Edits to an antibody against a bacterial nucleotidyltransferase domain protein

The target was a bacterial nucleotidyltransferase domain-containing protein: MEWAALVRRLVPLGVERIYLFGSHARGTATRRSDVDLLVLWETPLPPLERIGQVLLALRELPWVVEPVVLTPAEFEARRHLPFLRSVIEEAKLLYERGKTAA

The starting antibody Fv, numbered sequentially along each chain, was: VH: QVQLVQSGAEVKKPGASVKVSCKASGYTFTDHLISWVRQAPGQGLEWMGVIAGDVFRFYAQKLQGRVTMTTDTSTSTAYMELRSLRSDDTAVYYCARRLEDGGYVWGQGTTVTVSS VL: DIQMTQSPSSLSASVGDRVTITCRASEDVINLLSWYQQKPGKAPKLLIYAASTLQTGVPSRFSGSGSGTDFTLTISSLQPEDFATYYCQQLWGGYTFGQGTKLEIK

Folding the sequences together gives this model.
Amino acid sequence: MEWAALVRRLVPLGVERIYLFGSHARGTATRRSDVDLLVLWETPLPPLERIGQVLLALRELPWVVEPVVLTPAEFEARRHLPFLRSVIEEAKLLYERGKTAA
Amino acid sequence: QVQLVQSGAEVKKPGASVKVSCKASGYTFTDHLISWVRQAPGQGLEWMGVIAGDVFRFYAQKLQGRVTMTTDTSTSTAYMELRSLRSDDTAVYYCARRLEDGGYVWGQGTTVTVSS
Amino acid sequence: DIQMTQSPSSLSASVGDRVTITCRASEDVINLLSWYQQKPGKAPKLLIYAASTLQTGVPSRFSGSGSGTDFTLTISSLQPEDFATYYCQQLWGGYTFGQGTKLEIK
């Protein structure tokens, strides 16, 4: 699909889920719009290094990506807070580990 | 195996600059971050910053304006340049790469001596 | 920058002792805190990350606790190889280390 290249670059990291949110998820994006991603990734990396690692994986793609990278546990603990509630409301699932089109 | 080999010891005067190299091997260099940490004689560890290729840099606030971290993907080498050296910049400078289990592989260290 | 203050600066203990080292952050760092061990002439070794998660291969006598601003490293029964300097590091922003705690044999 439209985001297949992005997903293909992130899957080798071992991410659990990738969501699109923001203007691209709402259908209001322009050519200059950043690509807002929520990435769920079970990792011992601290937040700053998760962002760096995701940006490295996407370095050759044409988009300016703004990643939010949480572990599944962090996501569950914070999903009730205002930021993540708004993200979840509009998010589109791009990838979930172990759930391919059967 | 993952290895980080740093450039040799440097002796500098106050006001000069130093550029330490960190050559990586045993992995795909462009897929991983490099961190820089220093340790002054008899002192604790001081984190300096992290670099992810050309796409991401973050420096310790105290070093903003004096430090530049770069990479050269053709030689799998990371660089840390510290400018306007002062005597309290005398330290062993380490590069390090984060492992999948959350640990680090460290370079052997580069001693930089700033003599007044 | 977030300041990290360790206590004590040095500690003398005997093999078999229970040892605690504390680390206080100047700002809330949630659980983004690591503990390291460093022996003379060697690079630091990660012991604990995310405040309480033991790194693979680290003996279970090491444990970490705390969240927010107050954190503790505990060695339940000190071994001869544990005499070293210990550092905490916050990983919320700027990655600052504590000043270290030197653990010496009594």

The structures and outcomes described here are a model's predictions, plausible but never measured.

The first mutant had asparagine in place of heavy Tyr104 and tyrosine in place of light Leu32. Its predicted interaction with the target benefited, and it became the best design so far. Light Leu32 had simply rested on target Pro47, whereas the tyrosine also reached target Glu74 and Arg78 and hydrogen-bonded to both. Heavy position 104 gave up only a glancing contact with target Glu49. The new bonds were the likelier cause, though the edits were not tested separately.

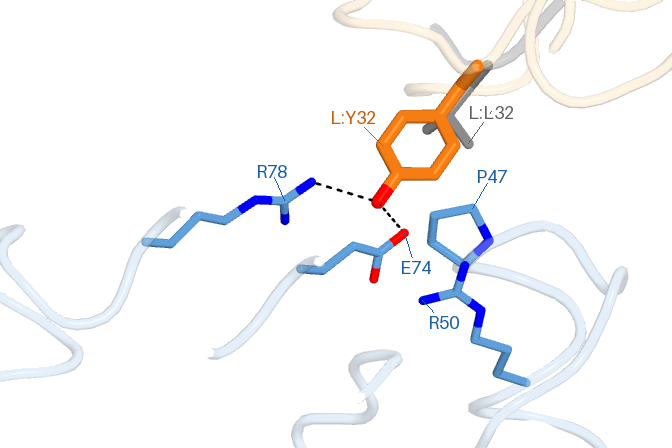
Tyrosine (orange) in place of light Leu32 (gray), with target Pro47, Arg50, Glu74 and Arg78 (blue). Here and below, any dashes link polar atoms that lie close in one sampled model; the text goes by what most predictions agree on, which may be fewer bonds.

Leucine in place of heavy Val55, with lysine in place of heavy Gly102, may have made the antibody a less potent binder than the best design so far. The leucine, in CDR-H2, kept valine's contacts with target Leu55 and Leu56 and added Arg59, while the lysine found no stable partner. Heavy Leu33 lost target Gln53, but the contacts offered no clear explanation.

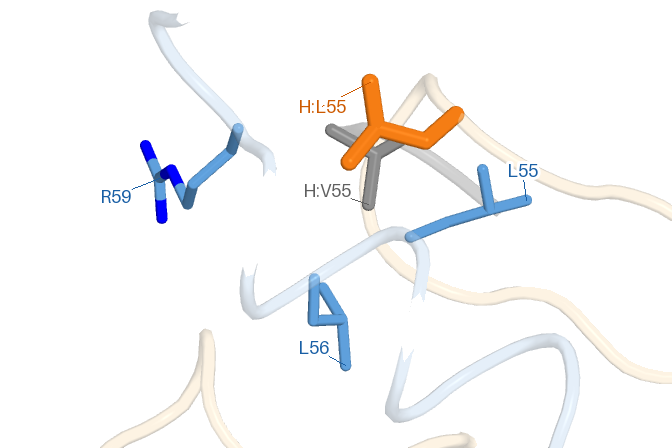
Leucine in place of heavy Val55, with target Leu55, Leu56 and Arg59.

Next came tyrosine in place of heavy Leu33 and isoleucine in place of heavy Val55. Beside the best design so far, this mutant was predicted to bind worse. Heavy Leu33, in CDR-H1, had lain across target Glu49, Gly52 and Gln53, and the tyrosine kept only Glu49. The isoleucine traded target Leu55 for Arg59, and heavy Asp31 lost its backbone hydrogen bond to target Gln53 and its salt bridge to Arg59. The ring may have held the loop off the helix.

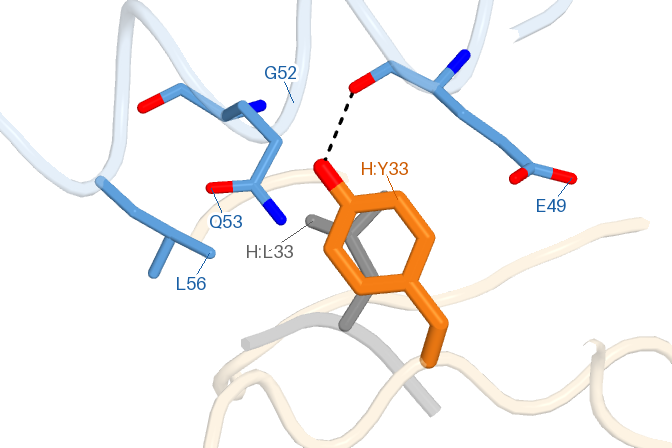
Tyrosine in place of heavy Leu33, with target Glu49, Gly52, Gln53 and Leu56.

Tryptophan in place of heavy Leu33 and serine in place of heavy Glu100 gave a loss of predicted affinity. The tryptophan lay on target Leu48 and Glu49, away from Gly52 and Gln53, and the heavy Asp31 salt bridge broke again. Heavy Glu100 had only grazed target Pro44, so suspicion fell on the bulky ring.

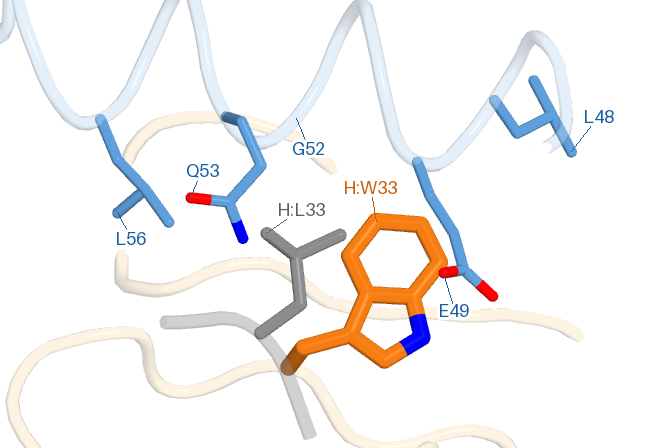
Tryptophan in place of heavy Leu33, with target Leu48, Glu49, Gly52, Gln53 and Leu56.

Another mutant combined glycine in place of heavy Asp31, valine in place of heavy Leu33 and phenylalanine in place of light Tyr95. Modelled binding was greatly weakened relative to the best design so far. Each edit removed something. Glycine could not form the salt bridge to target Arg59, the shorter valine reached only target Gly52, and phenylalanine, lacking a hydroxyl, lost the hydrogen bond to target Glu49 along with the contact to Pro46.

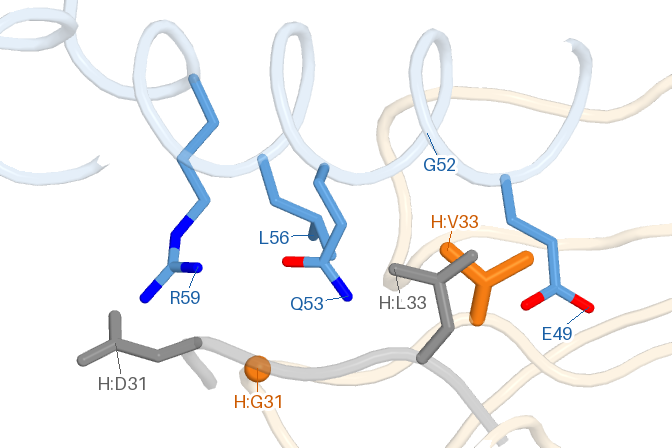
Valine in place of heavy Leu33 and glycine in place of heavy Asp31, with target Glu49, Gly52, Gln53 and Arg59.

With tyrosine in place of both heavy Val55 and heavy Asp101, and valine in place of light Tyr32, the predicted interaction suffered. The light valine kept target Pro47 but could not hydrogen-bond to Glu74 or Arg78. Heavy Tyr55 left the target's Leu55 and Leu56 for Arg59, and heavy Tyr101 made no lasting contact.

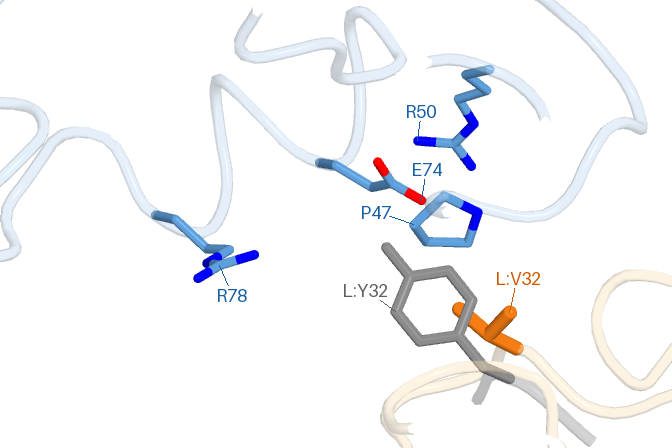
Valine in place of light Tyr32, with target Pro47, Arg50, Glu74 and Arg78.

Tyrosine in place of heavy Leu33, now with aspartate in place of heavy Phe56, was expected to leave the antibody far less potent. The mutant could not be placed on the target with confidence. Heavy Phe56 had covered target Leu48, Ile51, Gly52 and Leu55, a nonpolar patch where a carboxylate would shed water for nothing in return. The same tyrosine had earlier allowed a bound structure, which pointed toward the aspartate.

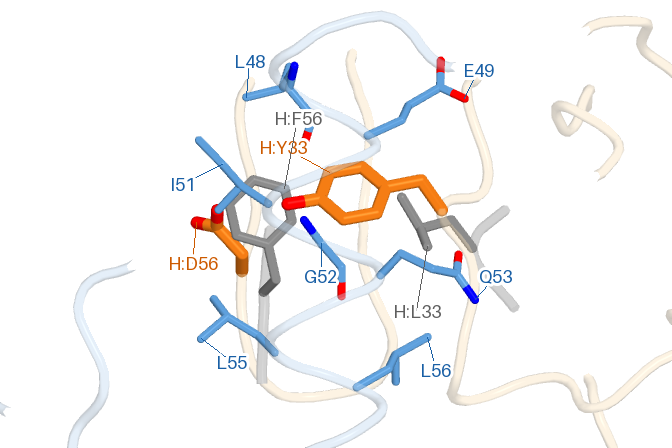
Tyrosine in place of heavy Leu33 and aspartate in place of heavy Phe56, overlaid on the earlier design's pose, with target Leu48, Glu49, Ile51, Gly52 and Leu55.

The next mutant had isoleucine in place of heavy Phe56 and glycine in place of light Ile30. Compared with the best design so far, it was predicted to bind far worse. The isoleucine touched only target Ile51, and heavy Ala52 slipped off target Gly52. Light Ile30 had merely brushed target Arg78. Hydrophobicity alone seemed insufficient at heavy position 56, where a flat ring could span the patch.

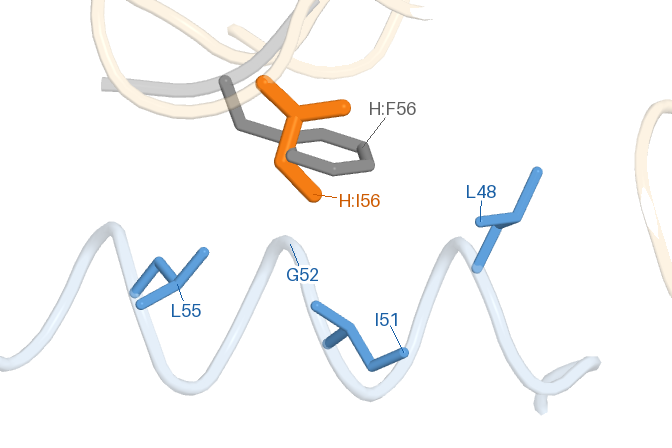
Isoleucine in place of heavy Phe56, with target Leu48, Ile51, Gly52 and Leu55.

Isoleucine in place of heavy Ala52 and tyrosine in place of heavy Val55 brought a drop in predicted affinity. Both positions lost target Leu56, the isoleucine keeping Gly52 and the tyrosine Leu55. Heavy Leu33 came away from target Gly52 and Gln53. Enlarging both CDR-H2 residues together may have crowded the helix.

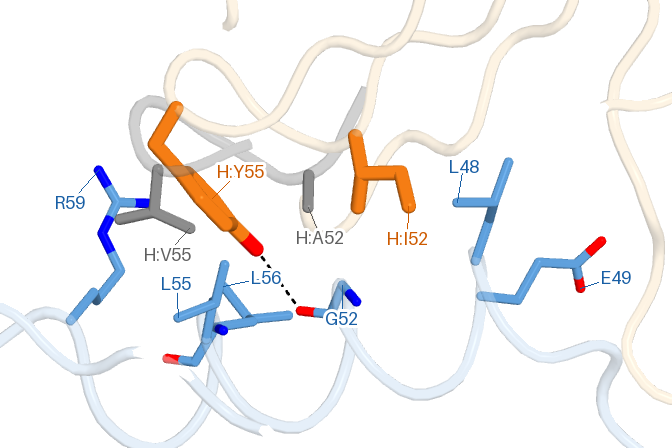
Isoleucine in place of heavy Ala52 and tyrosine in place of heavy Val55, with target Gly52, Leu55, Leu56 and Arg59.

For leucine in place of heavy Ala52 and tryptophan in place of light Tyr49, modelled binding improved, and this mutant became the best design so far. Neither edit added a contact itself: the leucine kept target Gly52 but lost Leu56, and the framework tryptophan lost target Pro44. Elsewhere, heavy Leu33 moved from target Gly52 and Gln53 to Leu48, heavy Arg98 reached target Pro46, and light Asp28 formed a salt bridge with target Arg78, while that of heavy Asp31 disappeared. The gain probably came from this resettling.

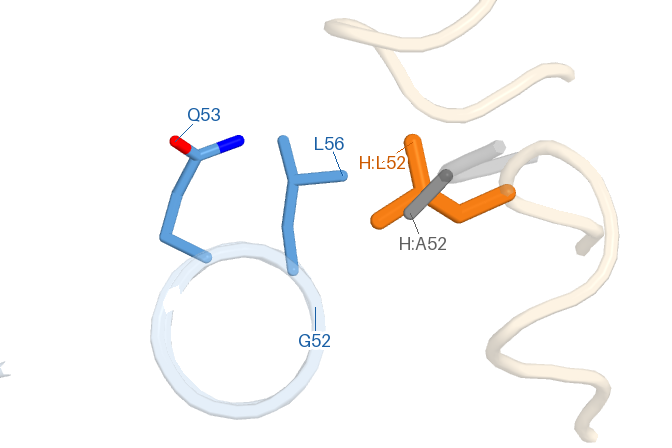
Leucine in place of heavy Ala52, with target Gly52, Gln53 and Leu56.

With phenylalanine in place of heavy Leu33, glycine in place of heavy Leu52 and alanine in place of heavy Val55, the predicted interaction suffered badly. The phenylalanine spread over target Glu49, Gly52, Gln53 and Leu56, but the glycine and alanine only grazed Leu56, and heavy Phe56 lost target Ile51. The ring's wider reach apparently could not make up for a hollowed-out CDR-H2.

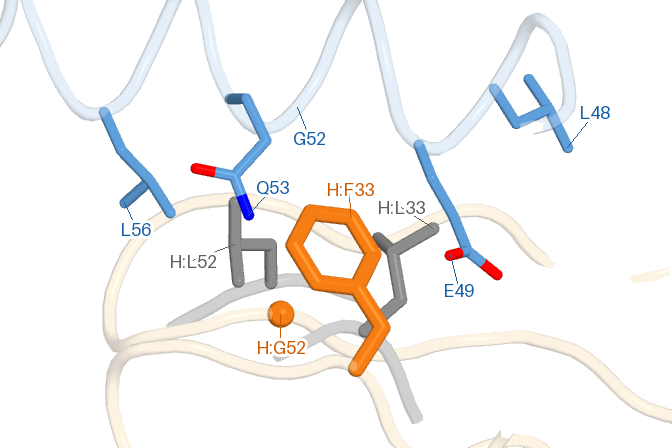
Phenylalanine in place of heavy Leu33 and glycine in place of heavy Leu52, with target Leu48, Glu49, Gly52, Gln53 and Leu56.

Threonine in place of heavy Leu52, leucine in place of light Tyr32 and tryptophan in place of light Tyr95 were predicted to leave the antibody about as potent as the best design so far, which was retained. The light leucine kept target Pro46 but lost the tyrosine's hydrogen bonds, by then made to Arg50 and Glu74. However, the threonine added target Leu56, the tryptophan added Pro46, and heavy Val55 regained target Leu55 and Leu56. Better nonpolar packing may have offset the polar losses.

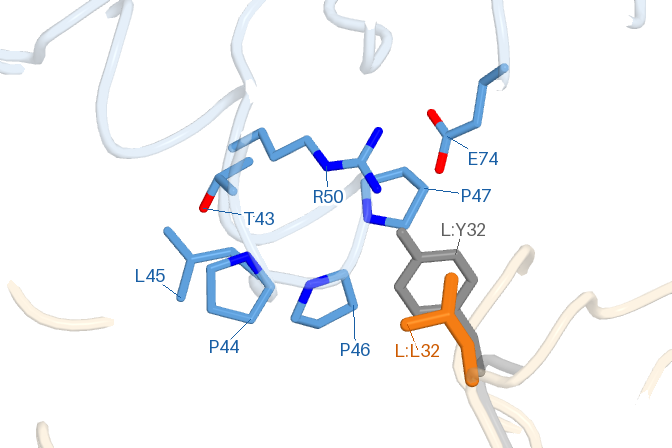
Leucine in place of light Tyr32, with target Pro46, Pro47, Arg50 and Glu74.

A mutant with tryptophan in place of heavy Val55 and glutamine in place of light Asp28 was predicted to bind worse than the best design so far. The tryptophan added target Leu55 and Leu56 to valine's contact with Arg59. The neutral glutamine, though, could not keep the salt bridge to target Arg78, and light Ile30 also left that arginine. Either the lost charge or the added bulk could have been responsible.

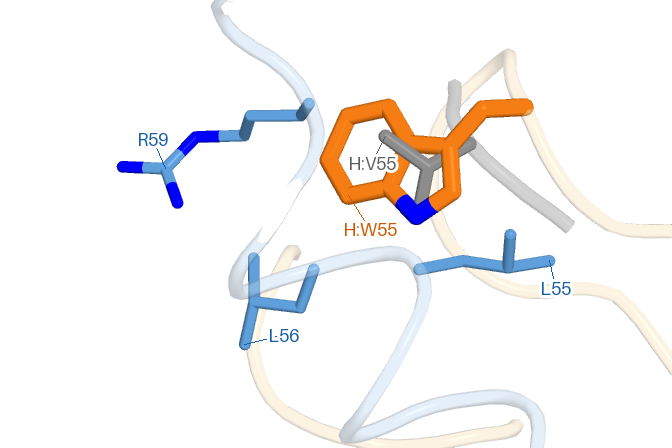
Tryptophan in place of heavy Val55, with target Leu55, Leu56 and Arg59.

Tyrosine in place of heavy Thr30, tyrosine back in place of light Trp49 and alanine in place of light Gly94 gave a gain in predicted affinity, and this became the best design so far. Heavy Tyr30, like the threonine, only skimmed target Leu56, and neither light edit made a stable contact. Nearby, however, heavy His32 now packed against and hydrogen-bonded to target Glu49, which also gained a backbone hydrogen bond with heavy Leu33. The effect seemed indirect, perhaps a reseating of CDR-H1.

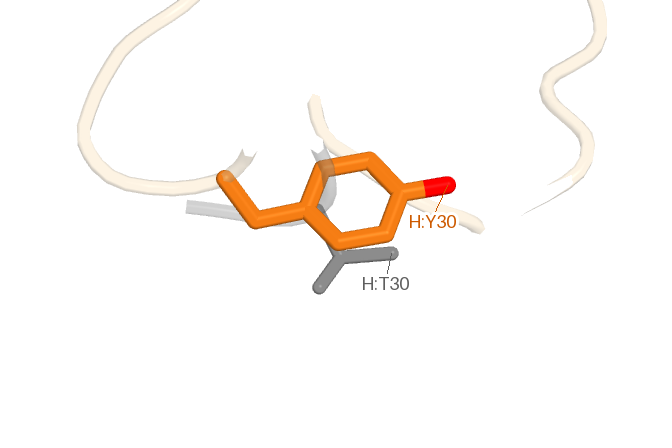
Tyrosine in place of heavy Thr30, with no target residue near enough to be drawn.

For phenylalanine in place of light Tyr32 and valine in place of light Leu91, modelled binding weakened. Both stayed on target Pro46 and the ring added Leu45, but without the hydroxyl the bonds to target Arg50 and Glu74 were gone. Heavy His32 also let go of target Glu49. The extra packing apparently did not replace these polar contacts.

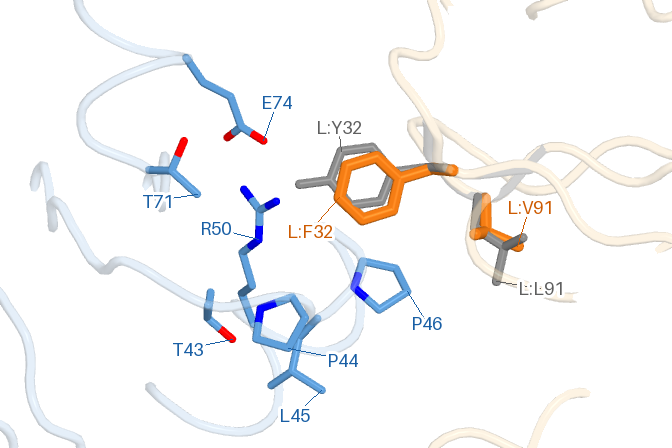
Phenylalanine in place of light Tyr32 and valine in place of light Leu91, with target Leu45, Pro46, Arg50 and Glu74.

Restoring tyrosine in place of heavy Asn104 and leucine in place of light Tyr32 hurt the predicted interaction. The leucine sat on target Pro47 with no bonds to Arg50 or Glu74, while heavy Tyr104 again only brushed target Glu49. This mirrored the first mutant, still without separating the two edits.

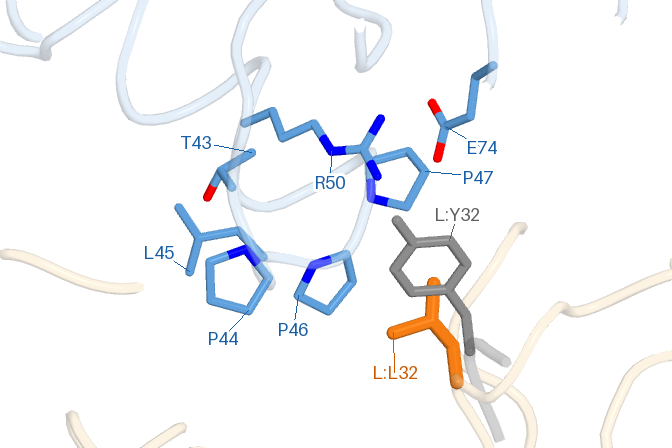
Leucine in place of light Tyr32, with target Pro46, Pro47, Arg50 and Glu74.

Asparagine in place of heavy Leu52, with phenylalanine in place of light Tyr32, was expected to make the antibody far less potent than the best design so far. The antibody shifted on the target. The phenylalanine again lacked the hydrogen bonds, and the asparagine kept target Gly52 but lost Leu56, which heavy Leu52 had regained. An amide probably suited that nonpolar spot poorly, although the small, partly nonpolar threonine had seemed tolerable.

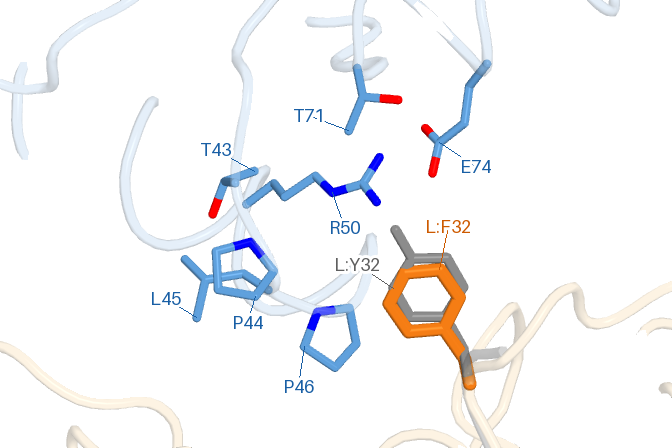
Phenylalanine in place of light Tyr32, with target Pro46, Arg50 and Glu74.

With phenylalanine in place of heavy Leu33 and leucine in place of light Tyr32, the mutant was predicted to bind worse than the best design so far. The phenylalanine gained target Gly52 but lost Leu48 and the backbone bond to Glu49, and the light leucine made only glancing contacts. Heavy Arg98 and light Tyr95 bonded to target Glu49 as heavy His32 left it, apparently without making up the difference.

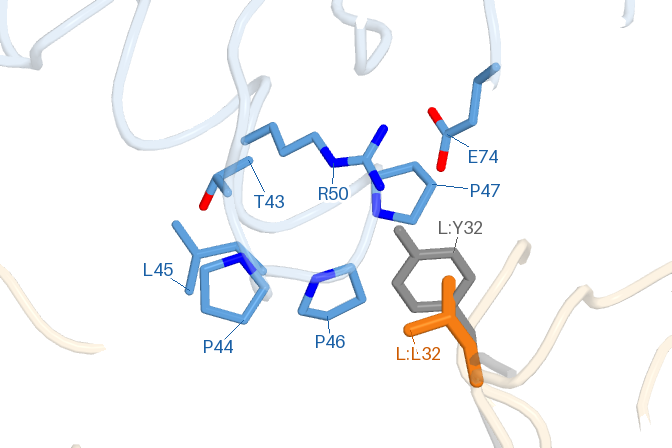
Leucine in place of light Tyr32, with target Pro44, Pro46, Pro47 and Arg50.

The best design overall therefore carried heavy Tyr30, Leu52 and Asn104 with light Tyr32 and Ala94. It had a confidently modelled interface and was predicted to bind far better than the start. Its sequence was: VH: QVQLVQSGAEVKKPGASVKVSCKASGYTFYDHLISWVRQAPGQGLEWMGVILGDVFRFYAQKLQGRVTMTTDTSTSTAYMELRSLRSDDTAVYYCARRLEDGGNVWGQGTTVTVSS VL: DIQMTQSPSSLSASVGDRVTITCRASEDVINYLSWYQQKPGKAPKLLIYAASTLQTGVPSRFSGSGSGTDFTLTISSLQPEDFATYYCQQLWGAYTFGQGTKLEIK

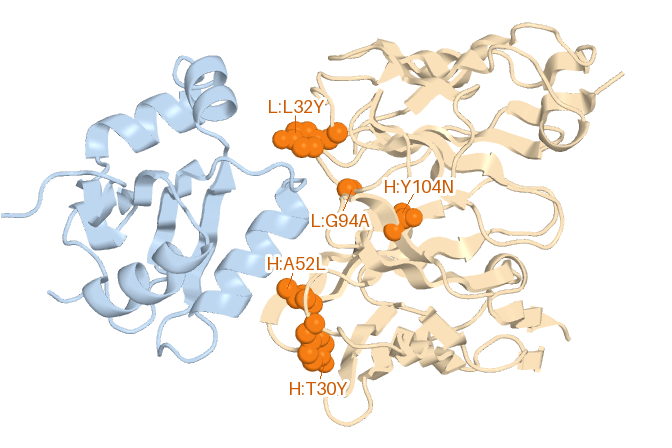
The whole final complex, with the target pale blue, the antibody pale orange and side chains that differ from the start as orange spheres.

The predictions favored close nonpolar cover of the target's helical face at Leu48, Ile51, Gly52, Leu55 and Leu56. That meant a flat aromatic ring at heavy 56, leucine at heavy 33 and 52, and a compact valine at heavy 55, with heavy Trp47, heavy Phe58 and light Tyr95 gathered on target Leu48. Along the edge they favored polar partners: heavy His32 and the heavy Leu33 backbone for target Glu49, and a tyrosine at light 32 for target Arg50 and Glu74. Light Leu91 and Trp92 covered target Pro46 and Pro47. The salt bridge to target Arg59 appeared dispensable.

The predictions argued against a charge or a smaller side chain at heavy 56, rings or valine at heavy 33, resizing heavy 55, glycine or asparagine at heavy 52, and dropping the light Tyr32 hydroxyl without added packing elsewhere. Since every mutant combined edits, these preferences remained inferences about individual positions.